Editing a minibinder against a CHK kinase-like domain-containing protein

The target was a CHK kinase-like domain-containing protein with this sequence: MSGLRIPSGLQDITPCWLTRALNGGGRQAGASVRGYSVEAIAEGKGFMSQLFRLRLDYDSGPAELPQTMIVKLPSADPQLRTIFDRLGQNKREVRFYIELASNVLLQTPRGYYCGIDPANGNTVLILEDMSYARQGDSVAGCSLDEARRCIGQLARFQAAWWNSPLLDRYDWMPLKDAEAFVYQEMYAGAWESLVRKAGVGMPPKLRHLGDRLAPEVHRLKTQLSKSPRTIVHGDFRLDNCFFSTSGDCQSVTVIDWEFCGRGRGAYDVATFISETFSPEQRKKEEPGLLHEYHSILEDNGVSGYPFDECLHDYRLSMLEVFVFWIVTGGYCDYEDERAKRYLRNTLERLDAAISDLASTEAVGLQ

The starting minibinder had this sequence: SDTRRERRDDYRRFQNNARAQLKQARDALEDAYDAYQSDPTEESRRLYALYLFQFIYIVRFLKRLLRIFRFAAR

A model of the two together, with the target as the first chain:
Amino acid sequence: MSGLRIPSGLQDITPCWLTRALNGGGRQAGASVRGYSVEAIAEGKGFMSQLFRLRLDYDSGPAELPQTMIVKLPSADPQLRTIFDRLGQNKREVRFYIELASNVLLQTPRGYYCGIDPANGNTVLILEDMSYARQGDSVAGCSLDEARRCIGQLARFQAAWWNSPLLDRYDWMPLKDAEAFVYQEMYAGAWESLVRKAGVGMPPKLRHLGDRLAPEVHRLKTQLSKSPRTIVHGDFRLDNCFFSTSGDCQSVTVIDWEFCGRGRGAYDVATFISETFSPEQRKKEEPGLLHEYHSILEDNGVSGYPFDECLHDYRLSMLEVFVFWIVTGGYCDYEDERAKRYLRNTLERLDAAISDLASTEAVGLQ
Amino acid sequence: SDTRRERRDDYRRFQNNARAQLKQARDALEDAYDAYQSDPTEESRRLYALYLFQFIYIVRFLKRLLRIFRFAAR
Repeated sequence: MSGLRIPSGLQDITPCWLTRALNGGGRQAGASVRGYSVEAIAEGKGFMSQLFRLRLDYDSGPAELPQTMIVKLPSADPQLRTIFDRLGQNKREVRFYIELASNVLLQTPRGYYCGIDPANGNTVLILEDMSYARQGDSVAGCSLDEARRCIGQLARFQAAWWNSPLLDRYDWMPLKDAEAFVYQEMYAGAWESLVRKAGVGMPPKLRHLGDRLAPEVHRLKTQLSKSPRTIVHGDFRLDNCFFSTSGDCQSVTVIDWEFCGRGRGAYDVATFISETFSPEQRKKEEPGLLHEYHSILEDNGVSGYPFDECLHDYRLSMLEVFVFWIVTGGYCDYEDERAKRYLRNTLERLDAAISDLASTEAVGLQ
Repeated sequence: SDTRRERRDDYRRFQNNARAQLKQARDALEDAYDAYQSDPTEESRRLYALYLFQFIYIVRFLKRLLRIFRFAAR
């Protein structure tokens, strides 16, 4: 939106500002906003970004005007804002909506206005409110039919970008190995802490793997960064999926693109499957879901990528999910009983998946 | 029993613990930044970058845990 100032906070999002934003950028020509009421969304409030639900009141406009919208602004804390800006974290999701969302086959929330201030790095996202749909829950899991819909939409999306030379234009989406030194430096301390915090809940085979995996972290990330590359959501899990039904049409809308990257597509499949299913259900459904993912890639133009390579990428990706848990989960507090259960369930799922896939053989460990 | 009230109390406690963890990580990052500003070497730059990414990973993971507790957001 040329000429429209990017707000520094909700106080700058006036009815006049919204009217201009909707008429120039959001395909809502003829809208006139009289006012709005605000509901703060508790999830994520005060950590990385501010989330607000606006309930709009219009003077005039076309019949299709939204009743509510989601506004996403950078953290209200100036120090956190500076930190996130240094890493480009707030900009990555906004760039996804500006540069990619209209050209991807995977359904995303409609972007009514998305902007970055080039002078100061302030950002704003004004998005479709998905409250009409059911948000997934990784703890509860989903039906096989829902999992197939998520994996299918992921596969079609990834096929469209599969090994595309256009990926070089999106260098703001990192490769997996761009952060390898961080993982290597943090690994030993994070692992020691995670083992201590998990206690008797640390499965013995997973413990043995974690004790030996540190030297392989860089090579693992390099393998997952090699061509063929595609766009990777980076956090493809049920909590980021909204399910809706309209007549015979069932759809999945995927949110939270702030960790999107470039790399081997199977990483998203490994994240999804390991976060969705109990070990028993995963063992039953994993082969079919992985074959379906690969079949849809082929049906959508991916060639030269045999199933054995896809399986190898998936086996490596399951180890990468474990490395992510080590490096990030090792620094978290699990004294709350619900957090302890989540940790133990996750470790159990990773232990079973890595063992069943023989993922250690994929990196040459026994 | 008041299971819904208990879950809201758990959620509030977790949020407070998460904020304390973030403060500790932020303080470490600011120390690394100050060290880099005072003596910009390859090593101090590398350590600053390390703590920047570490902070983001902690935030990302805490965000996941908060979703586990989000019953009270209804």

All structures and binding effects described here were predicted by computation, and none was measured.

The first step combined Tyr57→Gly, Arg60→Gly and Arg70→Glu in the binder's second helix. With these edits in place, the binder was predicted to bind more loosely. Tyr57 had hydrogen-bonded to target Glu179 and rested against Val182, Tyr183, Met186 and Thr328. Arg60 had reached the target's Gly234 backbone, Phe259 and Phe324, and Arg70 had paired with target Glu43. Nearly all of this vanished. Glycine also tends to destabilize helices, but no single edit could be blamed. The starting sequence remained the working design.

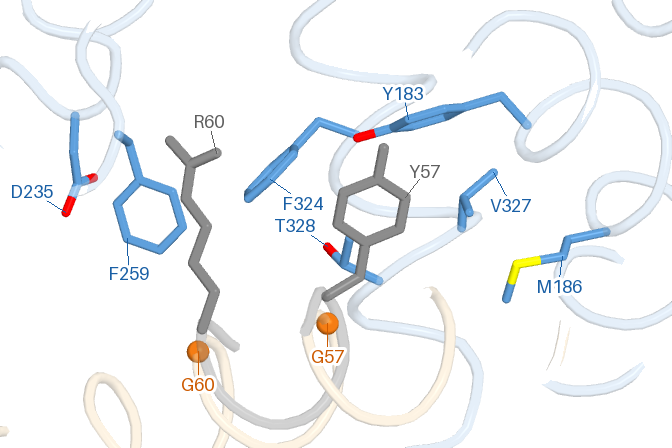
Tyr57→Gly and Arg60→Gly, with old side chains in gray, new residues in orange, and target residues including Tyr183, Phe259 and Phe324 in blue. These views use one predicted model apiece and draw its polar contacts as dashes; only those that persist from model to model count as bonds in the text.

The Leu50→Lys variant kept its predicted affinity. Leu50, on the second helix, had lain against target Val182, Glu185 and Met186, which lysine only grazed, forming no steady salt bridge to the glutamate. This suggested that leucine had contributed little there. The edit was set aside.

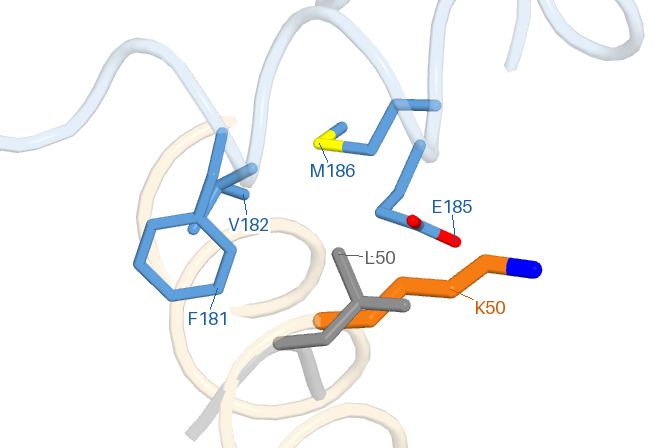
Leu50→Lys beside target Phe181, Val182, Glu185 and Met186.

For Val59→Ile, the model expected binding to hold. From the middle of the second helix, both side chains touched target Met48 and Phe84. That nonpolar patch apparently had room for another methyl group but offered it no new partner, and valine stayed.

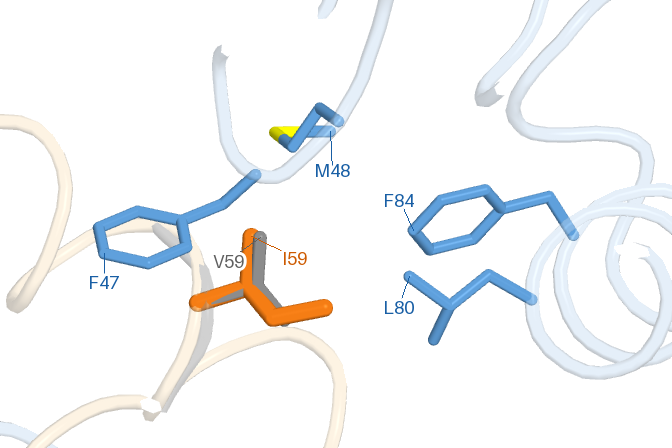
Val59→Ile near target Phe47, Met48, Leu80 and Phe84.

In the Phe61→Leu variant, the modelled interaction with the target was preserved. Leucine retained the ring's contacts with target Trp325, Thr328 and Cys332 while giving up Gly329 and Tyr334. A smaller hydrophobic side chain thus seemed sufficient, though the working design kept phenylalanine.

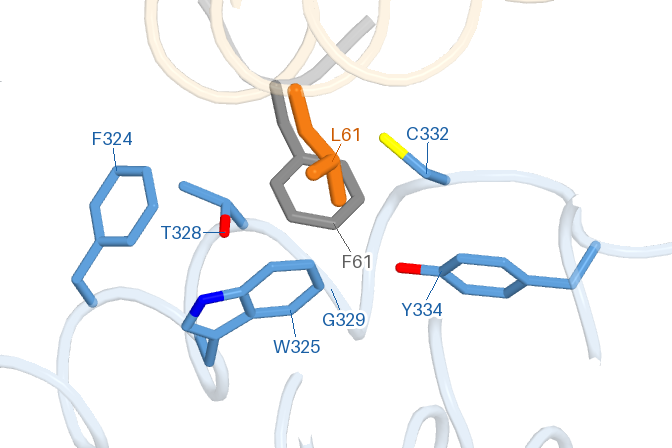
Phe61→Leu among target Trp325, Thr328, Cys332 and Tyr334.

Next came Arg70→Asp, which did not change predicted binding. Near the binder's C-terminus, aspartate lost the salt bridge to target Glu43 and merely brushed Ala42. Since even a charge reversal was tolerated, that bridge was probably worth little. The edit was not kept.

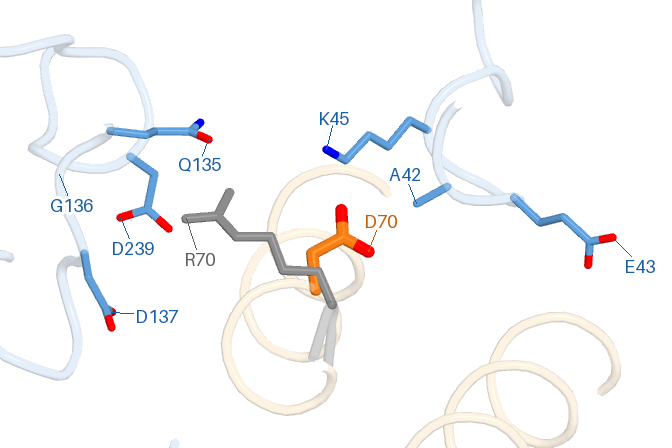
Arg70→Asp near target Ala42, Glu43 and Lys45.

Once Leu50→Phe was made, the binder was predicted to bind far more tightly. The ring stayed against target Glu185 and Met186, left Val182 and reached Tyr331, which neither leucine nor lysine had done. Aromatic packing against methionine and tyrosine was a plausible source of the gain. Nearby, binder Gln54 also met target Tyr331, and binder Tyr57 gained a hydrogen bond to target Tyr183. This variant became the working design.

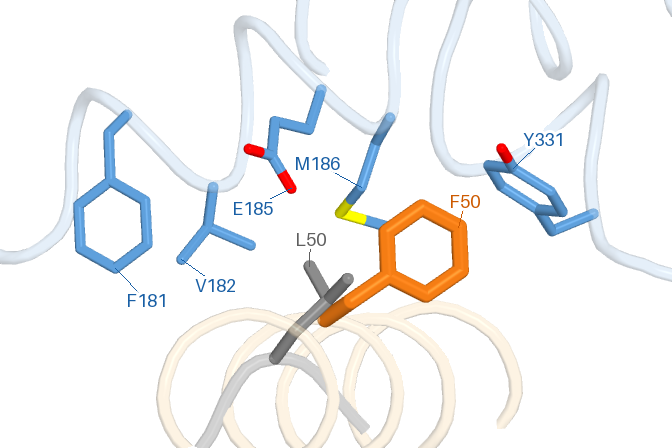
Leu50→Phe with target Val182, Glu185, Met186 and Tyr331.

The Gln54→Lys variant matched the computed affinity of the new working design. One helical turn from binder Phe50, either side chain leaned on target Tyr331. The contact probably relied on the methylene groups that both residues have, with little regard for the polar tip. Glutamine was retained.

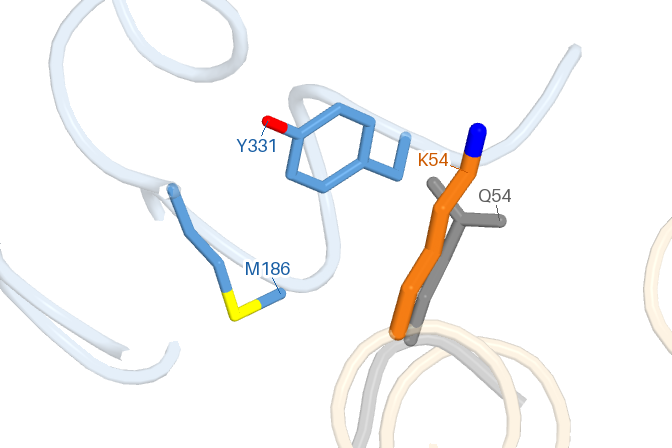
Gln54→Lys beside target Met186 and Tyr331.

For Arg60→Asn, the model expected binding to fall. In the working design, Arg60 formed a salt bridge with target Asp235 and a hydrogen bond to the Gly234 backbone. Asparagine still touched target Phe259 and Phe324 but made neither polar link. This lone edit suggested that the site needed arginine's reach and charge, which could also explain part of the first step's loss. Arginine stayed.

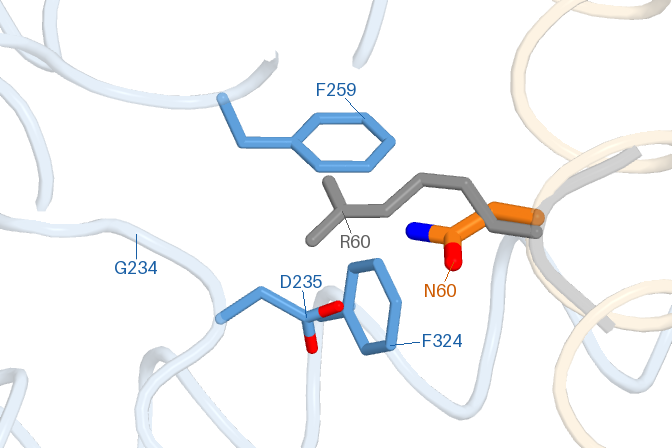
Arg60→Asn with target Gly234, Asp235, Phe259 and Phe324.

In the Phe55→Ser variant, the predicted interaction was about as strong as before. Phe55 had covered a hydrophobic patch formed by target Leu80, Ile83 and Phe84, whereas serine touched only Ile83. Binder Leu22 picked up target Leu80, perhaps compensating, but the contacts did not fully explain this tolerance. The edit was left out.

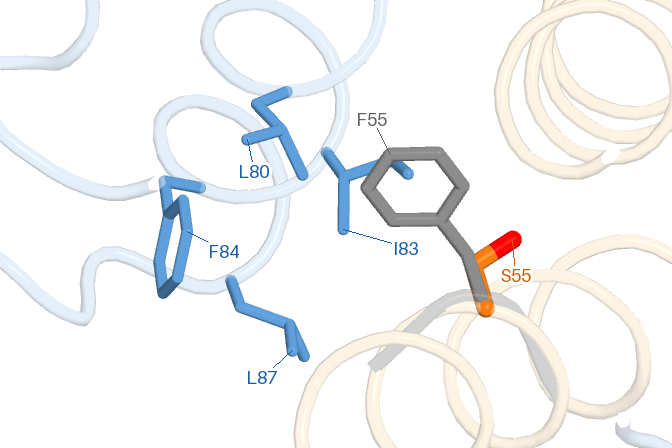
Phe55→Ser facing target Leu80, Ile83, Phe84 and Leu87.

The following step joined Leu52→Phe, Arg60→Ser and Phe69→Gln, and it hurt predicted binding badly. Binder position 52 remained against target Leu87. Ser60 kept only target Phe259, losing Gly234, Asp235 and Phe324, and Gln69 abandoned the ring's contacts with target Asp336 and Arg338. Removing Arg60 probably contributed, given the asparagine result, but the shares could not be separated. None of these edits was kept.

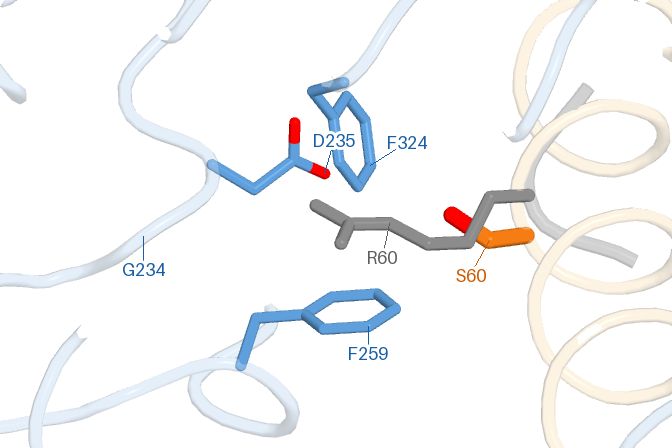
Arg60→Ser with target Gly234, Asp235, Phe259 and Phe324.

With Arg19→Gln in its first helix, the binder was expected to bind as before. Arginine had only skimmed target Lys45, and glutamine was similarly marginal at target Phe47, so there seemed to be little to lose or gain. The working design was unchanged.

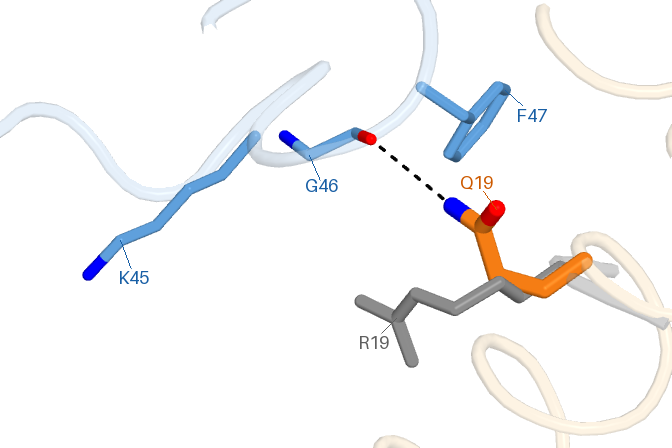
Arg19→Gln near target Lys45, Gly46 and Phe47.

The variant carrying Arg7→Ile, Ile56→Met and Arg70→Leu gained predicted affinity. Ile7 lightly touched target Arg338, where arginine had made no lasting contact. Flexible Met56 kept target Leu87, Gln89 and Phe259 but let go of Phe84. Leu70 traded a salt bridge for packing against target Ala42 and Glu43, while binder Arg67 took over the pairing with Glu43. That exchange may have helped, although none of the edits was tested alone. All three entered the working design.

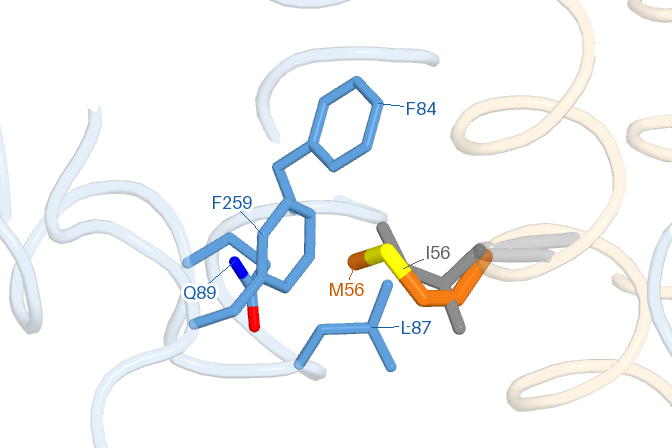
Ile56→Met among target Phe84, Leu87, Gln89 and Phe259.

For Gln15→Glu, Gln21→Glu and Asp27→Gln, all in the first helix, the model expected binding to fall sharply. Gln21 had lain against target Cys332 and Asp333 and hydrogen-bonded to the Asp333 backbone. Glu21 lost that bond and put a negative charge beside the aspartate, although it found a salt bridge with target Lys197. Glu15 grazed the target loop around Phe47, and position 27 stayed out of contact. Repulsion was a plausible cause, but the whole binder also shifted, which blurred the attribution. The edits were discarded.

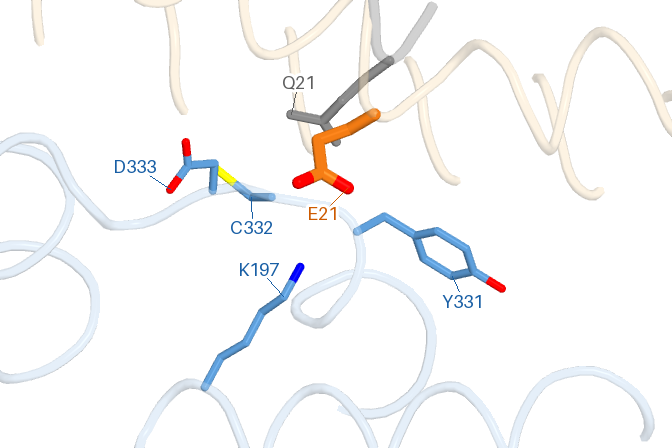
Gln21→Glu with target Lys197, Tyr331, Cys332 and Asp333.

In the Lys23→His variant, the computed interaction was preserved. This first-helix lysine had no consistent partner, and histidine scarcely reached target Asp77. The salt bridge from binder Arg26 to that aspartate disappeared without evident cost. Lysine was retained.

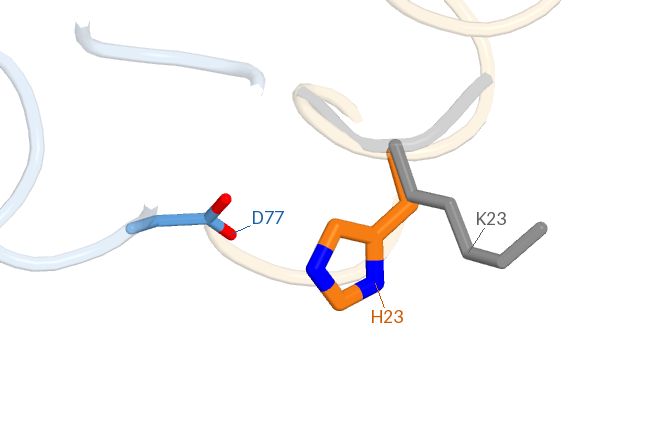
Lys23→His near target Asp77.

Then came Gln54→His, Lys63→Glu and Phe71→Tyr, which together left predicted binding about the same. His54 stayed on target Tyr331. Glu63 lost lysine's salt bridges to target Asp256 and Glu258 but hydrogen-bonded to the backbone of target Phe47 and Met48. Tyr71 added hydrogen bonds to target Asp239 and the Gly136 backbone. The new bonds may have offset the lost ones, and the edits were not carried forward.

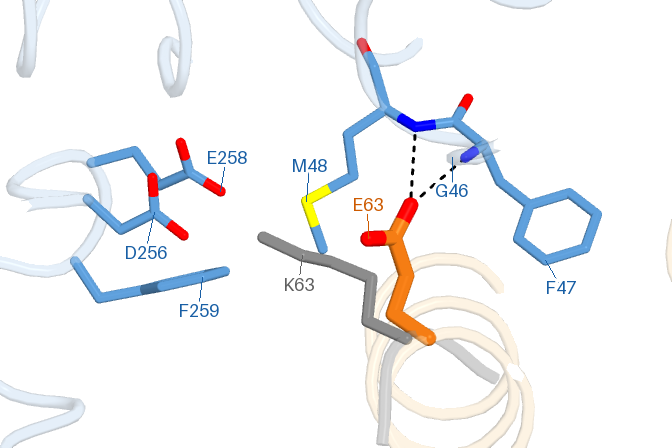
Lys63→Glu with target Phe47, Met48, Asp256 and Glu258.

Once Phe61→Thr, Arg64→Glu and Phe69→Trp were introduced, the binder was predicted to bind far more loosely. Thr61 touched only target Cys332, losing the Trp325 and Thr328 contacts that leucine had preserved. Arg64 had formed salt bridges with target Asp235 and Glu275 and lain along Phe324, Trp325 and Tyr342. Glu64 paired with target Arg237 but sat close to the like charges of Asp235 and Asp239. Position 69 switched from target Asp336 to Arg338. Lost packing and charge repulsion probably both mattered, and the working design stood.

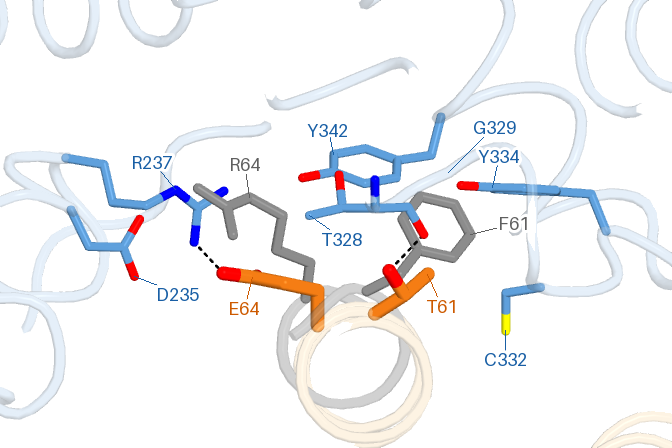
Arg64→Glu and Phe61→Thr near target Asp235, Arg237, Thr328, Cys332 and Tyr342.

The variant with Phe14→Glu, Phe61→Tyr and Leu62→Ala lost a great deal of predicted affinity. Phe14 and Leu62 had met target Phe47 from different helices. Glu14 instead paired with target Arg338, close to the like charge of Asp336, and Ala62 had no lasting contact. Tyr61 kept target Cys332 and Tyr334 but lost Trp325 and Thr328, perhaps because its hydroxyl fitted poorly. The binder shifted as well, so thinner hydrophobic packing was only a likely explanation. These edits were dropped.

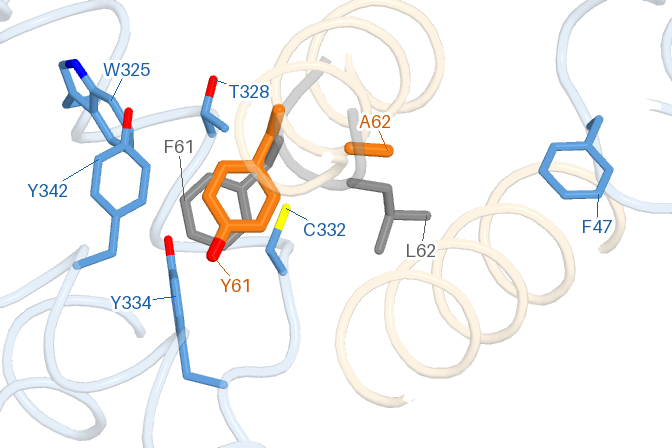
Phe61→Tyr and Leu62→Ala with target Phe47, Trp325, Thr328, Cys332 and Tyr334.

The best design overall carried Arg7→Ile, Leu50→Phe, Ile56→Met and Arg70→Leu. It was predicted to bind far better than the starting design, and its interface was modelled with confidence.

Its sequence was: SDTRREIRDDYRRFQNNARAQLKQARDALEDAYDAYQSDPTEESRRLYAFYLFQFMYIVRFLKRLLRIFLFAAR

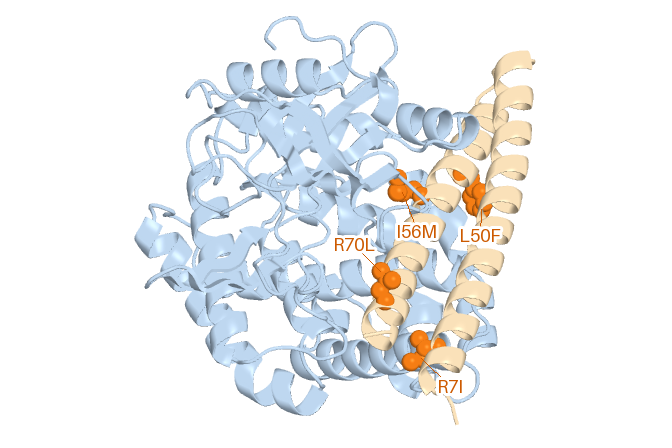
The final complex, with the target in pale blue, the binder in pale orange and the side chains that differ from the start as orange spheres.

The predictions favored a binder whose second helix carried most of the interface, combining hydrophobic packing with long, positive side chains. The clearest preferences, each isolated by a single edit, were for phenylalanine at binder position 50, against target Met186 and Tyr331, and arginine at 60, reaching target Gly234 and Asp235. Position 61 accepted phenylalanine or leucine against target Trp325 and Thr328.

Combined edits gave less direct support for keeping binder Arg64 by target Asp235 and Glu275, binder Tyr57 by target Tyr183, binder Phe14 and Leu62 on target Phe47, and a neutral binder Gln21 by target Asp333. The binder's Ile7, Met56 and Leu70 were favored as a set, while positions 19, 23, 54, 55 and 59 tolerated the replacements tried. The predictions argued against shortening Arg60 and, more tentatively, against acidic residues at binder positions 14, 21 or 64, very small ones at 57 or 62, and polar ones at 61 or 69.